# Side-chain swaps in a minibinder against a Chryseobacterium M41 peptidase domain protein

## Sequences and site

Target sequence: MITFQDKVKIRRVFFHELGHYISAKLNQKYYTGFGSEYIKIYPCENKFDEFCGKTEPNIPADYDNSSIFWERIAEALISSIYGCIFQSYFSNSSTLDFCFEHFGVDDMLKHNGIIANHRLGHYKKFQLNQLYNRHYQEIFTSNILDELRTIDYLALLIPIENEFDSFFVNLIELDNDLKEFVENYCDFYQKFVDDVRKIIIEK

Starting binder sequence: MSDIDKKLKAILEQMRKEEFYDLDYFLYQLSIIFDGDEEAVKEYLKKLKNDDDMRELVKETGGEEMLQVVEFALAWVS

This is the structural model for those sequences.
Amino acid sequence: MITFQDKVKIRRVFFHELGHYISAKLNQKYYTGFGSEYIKIYPCENKFDEFCGKTEPNIPADYDNSSIFWERIAEALISSIYGCIFQSYFSNSSTLDFCFEHFGVDDMLKHNGIIANHRLGHYKKFQLNQLYNRHYQEIFTSNILDELRTIDYLALLIPIENEFDSFFVNLIELDNDLKEFVENYCDFYQKFVDDVRKIIIEK
Amino acid sequence: MSDIDKKLKAILEQMRKEEFYDLDYFLYQLSIIFDGDEEAVKEYLKKLKNDDDMRELVKETGGEEMLQVVEFALAWVS
Repeated sequence: MITFQDKVKIRRVFFHELGHYISAKLNQKYYTGFGSEYIKIYPCENKFDEFCGKTEPNIPADYDNSSIFWERIAEALISSIYGCIFQSYFSNSSTLDFCFEHFGVDDMLKHNGIIANHRLGHYKKFQLNQLYNRHYQEIFTSNILDELRTIDYLALLIPIENEFDSFFVNLIELDNDLKEFVENYCDFYQKFVDDVRKIIIEK
Repeated sequence: MSDIDKKLKAILEQMRKEEFYDLDYFLYQLSIIFDGDEEAVKEYLKKLKNDDDMRELVKETGGEEMLQVVEFALAWVS
């Protein structure tokens, strides 16, 4: 039986990973290699009494050598920050900063590595951060994510044999819960992807 | 004022002072107050939403934003 305190901890992790999952699913429109094999929620190894999560996007290690290199950068950047977008919204946070600083440190390392590896520079990084905050404020001040509050995330947890307090999320049932949302969210998400691409390709 | 209500008031004052209206923090603090008793947390949240005196305590102490946090918290535990 999951304790009430653990239900609260898992809630935050679930919505963080859901953000990564949904961005990966929407990114498949442009590259079928995007997507997620699993969502795992488990006790952190290096943080006592905390839960960690993992959503594994399928981006090849040599992605930047692709003939559509610039298109992949936008999706990769967005995927790295979308966990905190969802976590912040469902935690009722008015800004992204707390999540980036406390829960999305690894995500931001990934994001900033992409910026450095592709030499986008500090001005584009600044413009991207402004764009992320504008996108989040549109989410925070609207009801566009509210239908996801009805997801019974605890019912989606599948215990992993021989691992204490570790779970996979039932993606078949999650996808059923997400079907209408993904269809309705696609245009809003696409506008954001296009805006990110515009900054990346700017001279 | 009950000991539980005093603990709630302290949490609301802290959240307002820090402008930190985080739902997960609020739920976790309630779990501490009630020693992890989920049904007790649920019944207390119903009181905070529906009892006029308690709703006013939430509003006066934590501000209008805490009324929304209470509603989200109750929806989640229900």

The target was a peptidase M41 domain-containing protein from Chryseobacterium, possibly represented here by a single domain, and the binder was a 78-residue minibinder. All structures and outcomes below are model predictions, untested by experiment.

The site centred on a helix near the target's N-terminus, where nonpolar Phe4 and Val8 lay among Gln5, Lys7, Arg11 and Arg12. It extended to Ser91, the loop residue Asn92, Phe98, Arg149 and Tyr153. The binder met this surface with helices 2, 3 and 5 and the loop preceding helix 2. Each candidate was compared with the parent sequence, meaning the best design up to that point.

## The interface edges and helix 2

The first candidate carried Phe20Arg/Glu38Met. In the binder's loop, Phe20 had rested on target Phe98, while Glu38 in helix 3 had lain against Phe4 and formed a salt bridge with Lys7. The binder's predicted grip was greatly loosened. The model could not place this variant with confidence. Losing an aromatic contact or a charge pair could each have mattered, but the two effects were not separable.

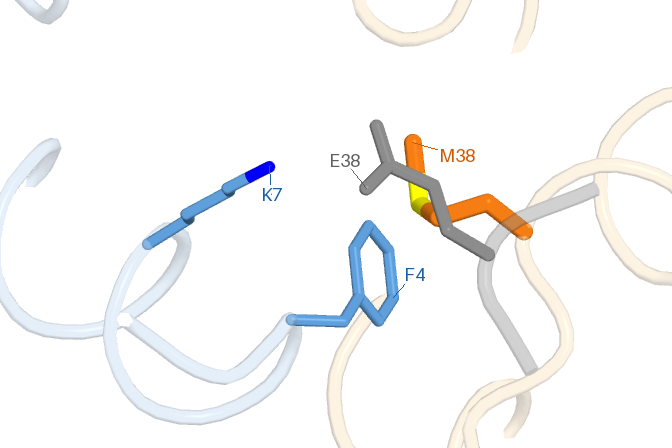
Glu38Met is shown beside target Phe4 and Lys7, with the old side chain in gray, the new one in orange and target residues in blue. Only one of the repeated predictions is pictured each time, with dashes for its possible hydrogen bonds; the text goes by what most predictions agree on, which may be fewer bonds.

Trp76Gln replaced a large ring in helix 5 that had covered target Phe4, Lys7, Val8, Arg11 and Tyr153 and hydrogen-bonded to Tyr153. The variant showed reduced predicted binding. Glutamine reached only Arg11, lying against it and forming a hydrogen bond. In this background, that polar contact apparently did not repay the lost packing.

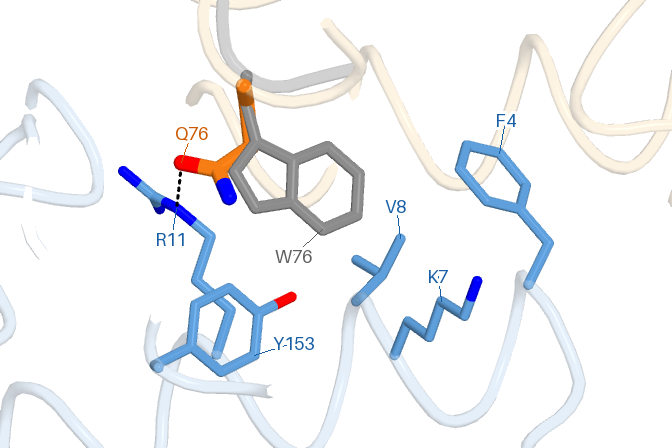
Trp76Gln is shown with target Phe4, Lys7, Val8, Arg11 and Tyr153.

In helix 2, Tyr28Leu changed a residue that had leaned on target Gln5. Here, modelled binding got better. Leucine kept the Gln5 contact and added Val8, suggesting that a compact aliphatic side chain fitted this nonpolar spot more closely than a long phenol did. Tyr28Leu was carried into the parent sequence.

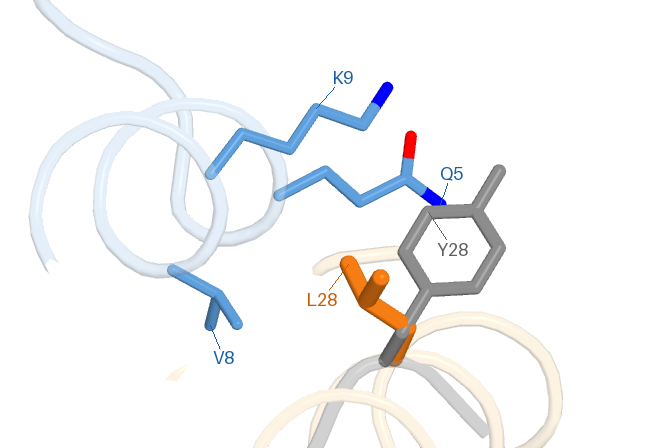
Tyr28Leu is shown with target Gln5, Val8 and Lys9.

Asp22His/Asp24Phe removed two of the binder's acids. Asp22 in the loop had only grazed target Ser91, whereas Asp24 in helix 2 had formed a salt bridge with Arg11, packed against Arg12 and hydrogen-bonded to Ser91. Predicted binding dropped sharply, and no reliable bound arrangement emerged. Removing negative charge beside the target's arginines was a plausible cause, although this pair did not isolate either swap.

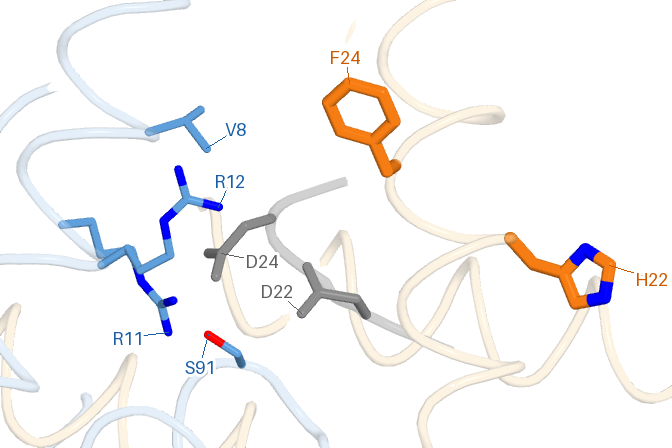
Asp22His/Asp24Phe is laid onto the parent's pose, with target Val8, Arg11, Arg12 and Ser91.

## The loop before helix 2 and accompanying positions

Tyr21Glu/Val41Ile altered a loop residue with a backbone hydrogen bond to target Asn92 and a helix 3 residue in contact with Phe4. When these swaps were introduced into the parent sequence, computed binding declined. Ile41 still met Phe4, and binder Leu27 now touched it too, but Glu21 only brushed Ser91 and Asn92. The missing backbone bond suggested a shift in the loop, which either swap might have caused.

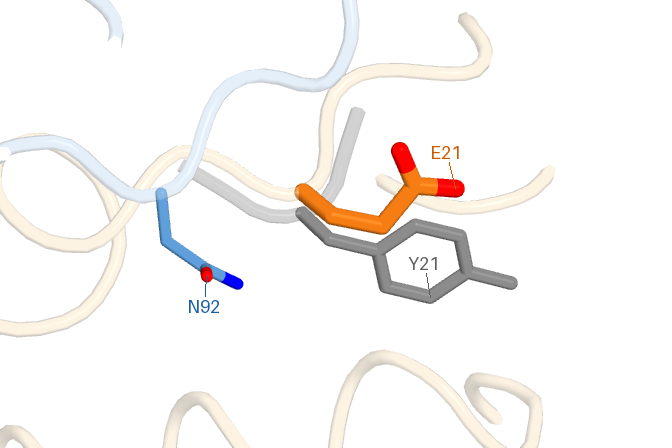
Tyr21Glu is shown beside target Asn92.

Phe20Val/Glu38Thr shortened the side chains that had met target Phe98 and, at position 38, Phe4 and Lys7. The binder's expected hold on the target was much weakened. Val20 made no lasting contact, and Thr38 kept Phe4 without the salt bridge. Valine was probably too short to reach Phe98, and neutral threonine could not pair with a lysine's charge.

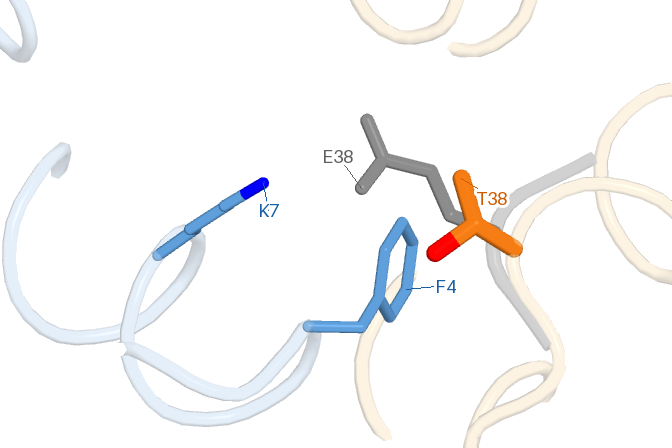
Glu38Thr is shown with target Phe4 and Lys7.

Phe20His/Leu27Phe changed the Phe98 partner together with a helix 2 leucine that had sat on target Val8. This variant showed greatly reduced predicted binding. Phe27 touched both Phe4 and Val8, but His20 found no stable partner. The more polar imidazole may have suited Phe98 poorly, or the larger ring at position 27 may have crowded the interface.

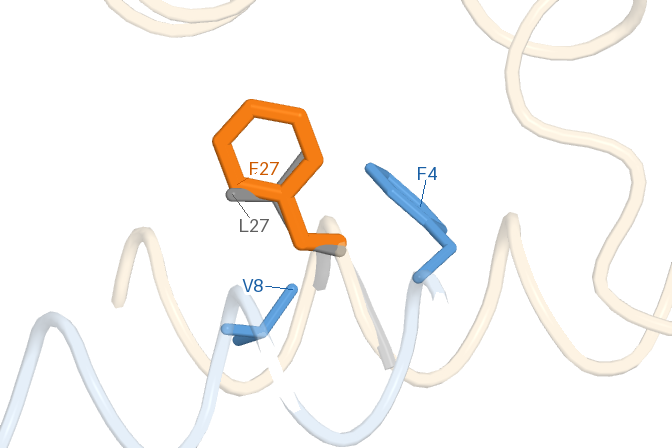
Leu27Phe is shown with target Phe4 and Val8.

Phe20Tyr added only a hydroxyl to the ring that had rested on target Phe98. With this swap, modelled binding got worse. Tyr20 still packed against Phe98, so the contacts did not explain the decline. A preference for a wholly nonpolar ring would be consistent with every replacement tried at this position.

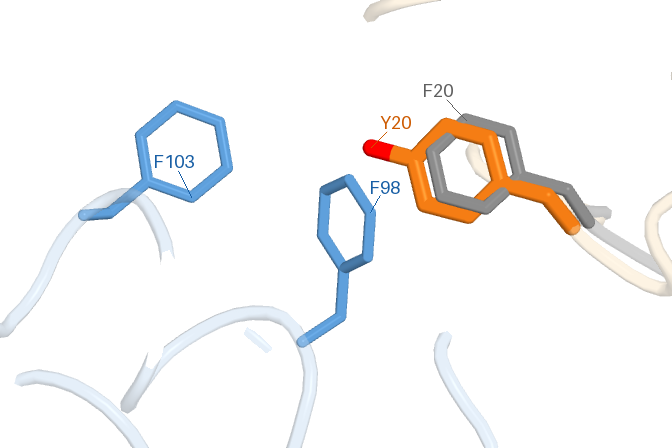
Phe20Tyr is shown with target Phe98 and Phe103.

Tyr21Asn/Leu28Tyr changed the residue whose backbone had bonded to target Asn92 and reverted the leucine that had covered Gln5 and Val8. Predicted binding fell steeply. Asn21 made only glancing contact with Ser91 and Asn92, Tyr28 met Gln5 and Lys9 but not Val8, and binder Asp24 lost its packing on Arg12. The reversion probably accounted for part of the loss. Both replacements of Tyr21 had now lacked the backbone bond, suggesting that the tyrosine helped position the loop, though neither was tested alone.

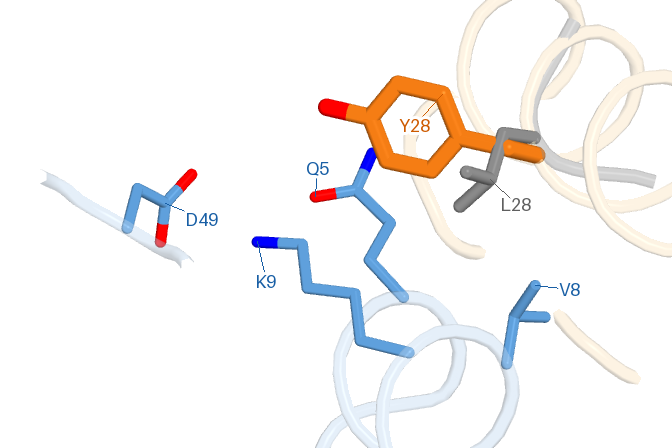
Leu28Tyr is shown with target Gln5, Val8, Lys9 and Asp49.

## Helix 2 at target Ser91 and Gln5

Leu23Tyr enlarged a helix 2 residue that had packed against target Ser91 and shared a backbone-to-backbone hydrogen bond with it. Once this swap entered the parent sequence, computed binding declined markedly. Tyr23 nevertheless kept the backbone bond, touched Arg11, Phe90, Ser91 and Asn92, and hydrogen-bonded to Arg11, Arg149 and the Phe90 backbone. These richer contacts did not account for the result. Strain or the cost of burying polar groups may have outweighed them.

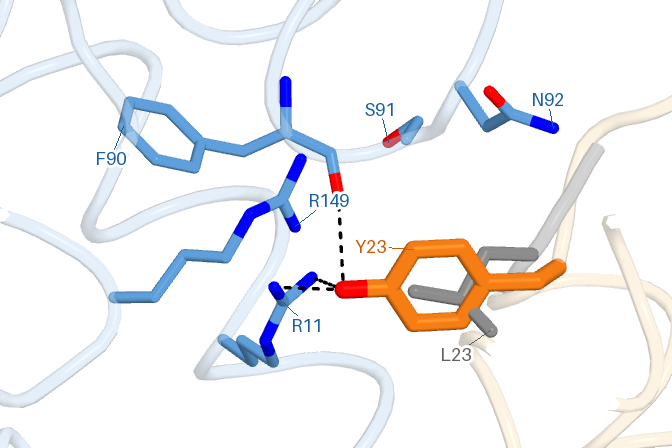
Leu23Tyr is shown with target Arg11, Phe90, Ser91, Asn92 and Arg149.

Leu23Ala/Ser31Thr trimmed the same Ser91 partner and added a methyl group to a helix 2 serine that had lain against target Phe4 and Gln5. The predicted grip was considerably loosened. Ala23 retained the backbone bond but not the packing, while Thr31 kept both neighbours. The bond from binder Tyr21 to Asn92 and the salt bridge from binder Glu38 to Lys7 also disappeared. Such scattered losses suggested that the binder had shifted, through a gap at position 23, added bulk at position 31, or both.

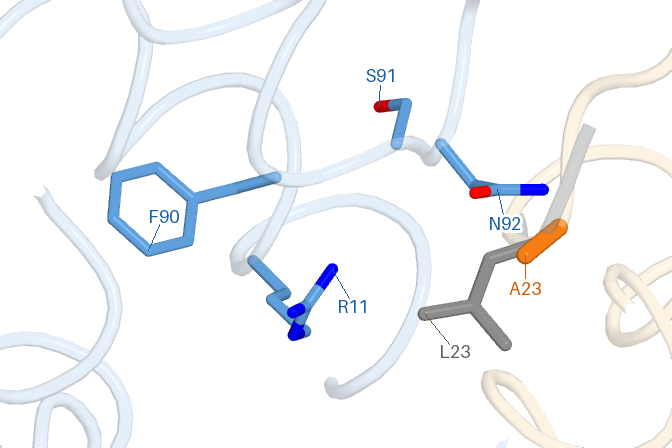
Leu23Ala is shown with target Arg11, Phe90, Ser91 and Asn92.

## Helix 5 and the polar residues of helix 2

Phe72Leu/Trp76Gln replaced two aromatic residues in helix 5. Phe72 had touched target Asn92 and Arg149, and Trp76 had spanned Phe4, Lys7, Val8, Arg11 and Tyr153. The variant showed improved predicted binding. Leu72 kept only Asn92, Gln76 again packed against and hydrogen-bonded to Arg11, and binder Asp24 gained contact with Val8. Reducing both side chains may have let helix 2 settle closer. Because Trp76Gln alone had been unfavorable in the starting sequence, its effect seemed to depend on Leu72, Leu28 or both, and Phe72Leu could not be credited alone. Both swaps joined Tyr28Leu in the parent sequence.

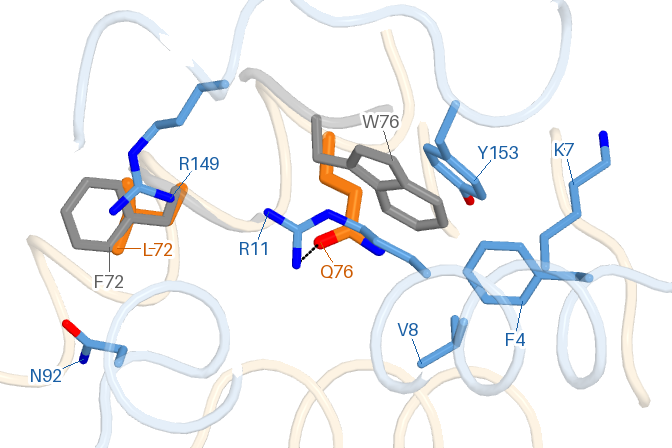
Phe72Leu/Trp76Gln is shown with target Phe4, Lys7, Val8, Arg11, Asn92, Arg149 and Tyr153.

Ser31Lys lengthened a serine that, in this parent, had nestled against target Phe4 and Gln5 and hydrogen-bonded to Gln5. Modelled binding got far worse, and the binder's position on the target became uncertain. A long, positively charged side chain probably could not be accommodated so close to the target helix.

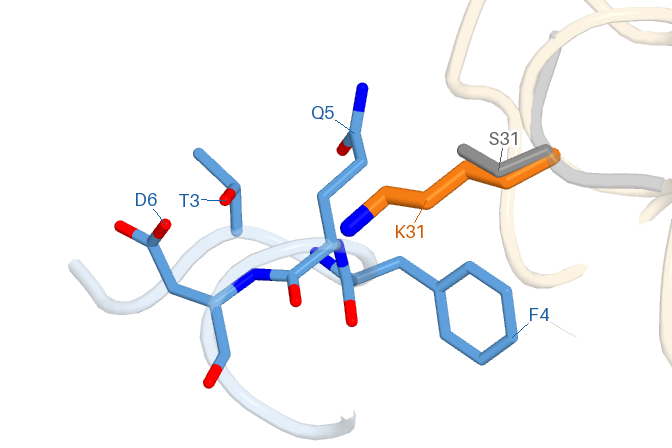
Ser31Lys is laid onto the parent's pose, with target Thr3, Phe4, Gln5 and Asp6.

Val77Thr put a hydroxyl on a helix 5 residue that had contacted target Phe4. Predicted binding stayed about level. Threonine preserved the contact, presumably because its branched shape resembles that of valine. The parent sequence kept Val77.

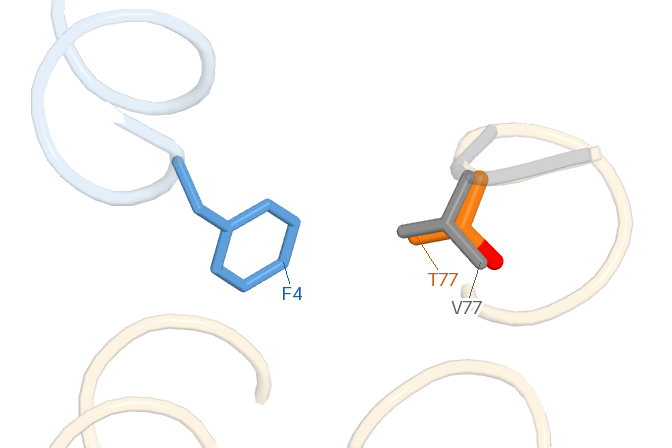
Val77Thr is shown beside target Phe4.

Asp24Phe was next made alone. In this parent, Asp24 had packed against target Val8 and Arg12 and hydrogen-bonded to Ser91, without the earlier Arg11 salt bridge. When the swap was introduced, computed binding declined steeply, and the model again gave no dependable complex. The swap was thus disruptive without Asp22His, probably because a bulky ring could neither accept the hydrogen bond nor complement the nearby arginines.

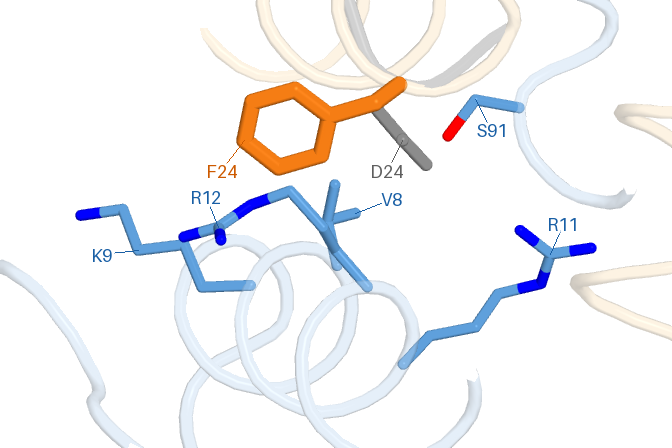
Asp24Phe is shown with target Val8, Lys9, Arg11, Arg12 and Ser91.

Ser31Val removed the hydroxyl from the residue that had touched target Phe4 and bonded to Gln5. The binder's expected hold was greatly weakened. Val31 touched both residues but made no hydrogen bond, while binder Asp24 lost Val8 and binder Leu28 lost Gln5. Together with the threonine and lysine variants, this suggested that anything larger than serine disturbed the seating of helix 2.

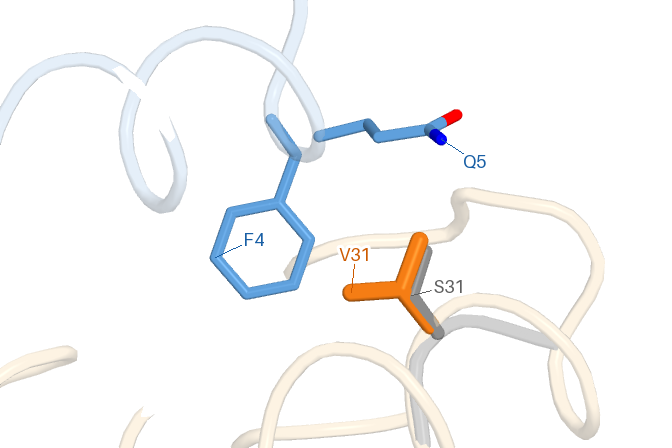
Ser31Val is shown with target Phe4 and Gln5.

Val69Ser changed a helix 5 residue that had scarcely reached target Asn92. This variant showed much lower predicted binding. Ser69 formed a hydrogen bond to Asn92, but the backbone bond from binder Tyr21 to the same residue was lost. The serine may have competed for Asn92, or the valine may have supported the binder's own packing near the loop.

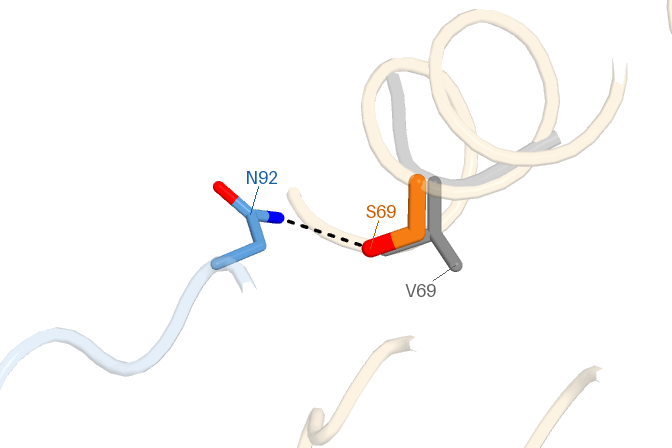
Val69Ser is shown beside target Asn92.

## The final complex

The best design carried Tyr28Leu/Phe72Leu/Trp76Gln. Its predicted binding was far better than that of the starting binder, and its interface was modelled with confidence.

Final binder sequence: MSDIDKKLKAILEQMRKEEFYDLDYFLLQLSIIFDGDEEAVKEYLKKLKNDDDMRELVKETGGEEMLQVVELALAQVS

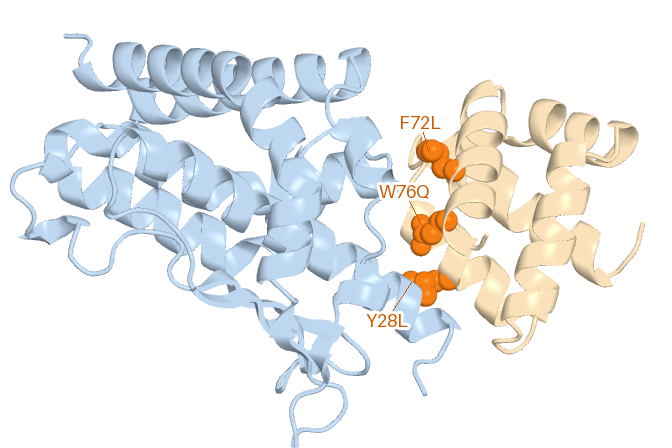
The whole final complex is shown with the target in pale blue, the binder in pale orange and the side chains that differ from the start as orange spheres.

## What the target asks of a binder

The predictions favored a close fit of binder helix 2 against the target's N-terminal helix. Leucine at position 28 covered target Gln5, Val8 and Lys9, next to binder Leu27 on Val8. Position 31 favored a small serine bonded to Gln5, and position 24 favored aspartate near the target's arginines and bonded to Ser91. Binder Glu38, Val41 and Val77 met target Phe4, with Glu38 also pairing with Lys7. Threonine was tolerated at position 77, while positions 27, 38 and 41 were changed only in pairs, leaving their individual needs less certain.

Toward the other end of the site, the predictions favored phenylalanine at position 20 against target Phe98, leucine at position 23 against Ser91, and intact backbone bonds from binder Leu23 to Ser91 and Tyr21 to Asn92. In helix 5 they favored keeping Val69 and combining Leu72 on Asn92 with Gln76 on Arg11, a pair tested only alongside Leu28.

The models argued against added bulk at position 31, phenylalanine at 24, tyrosine at 20 or 23, and serine at 69. New hydrogen bonds were not enough to improve predicted binding, and a swap that was unfavorable alone could still belong to a favored combination.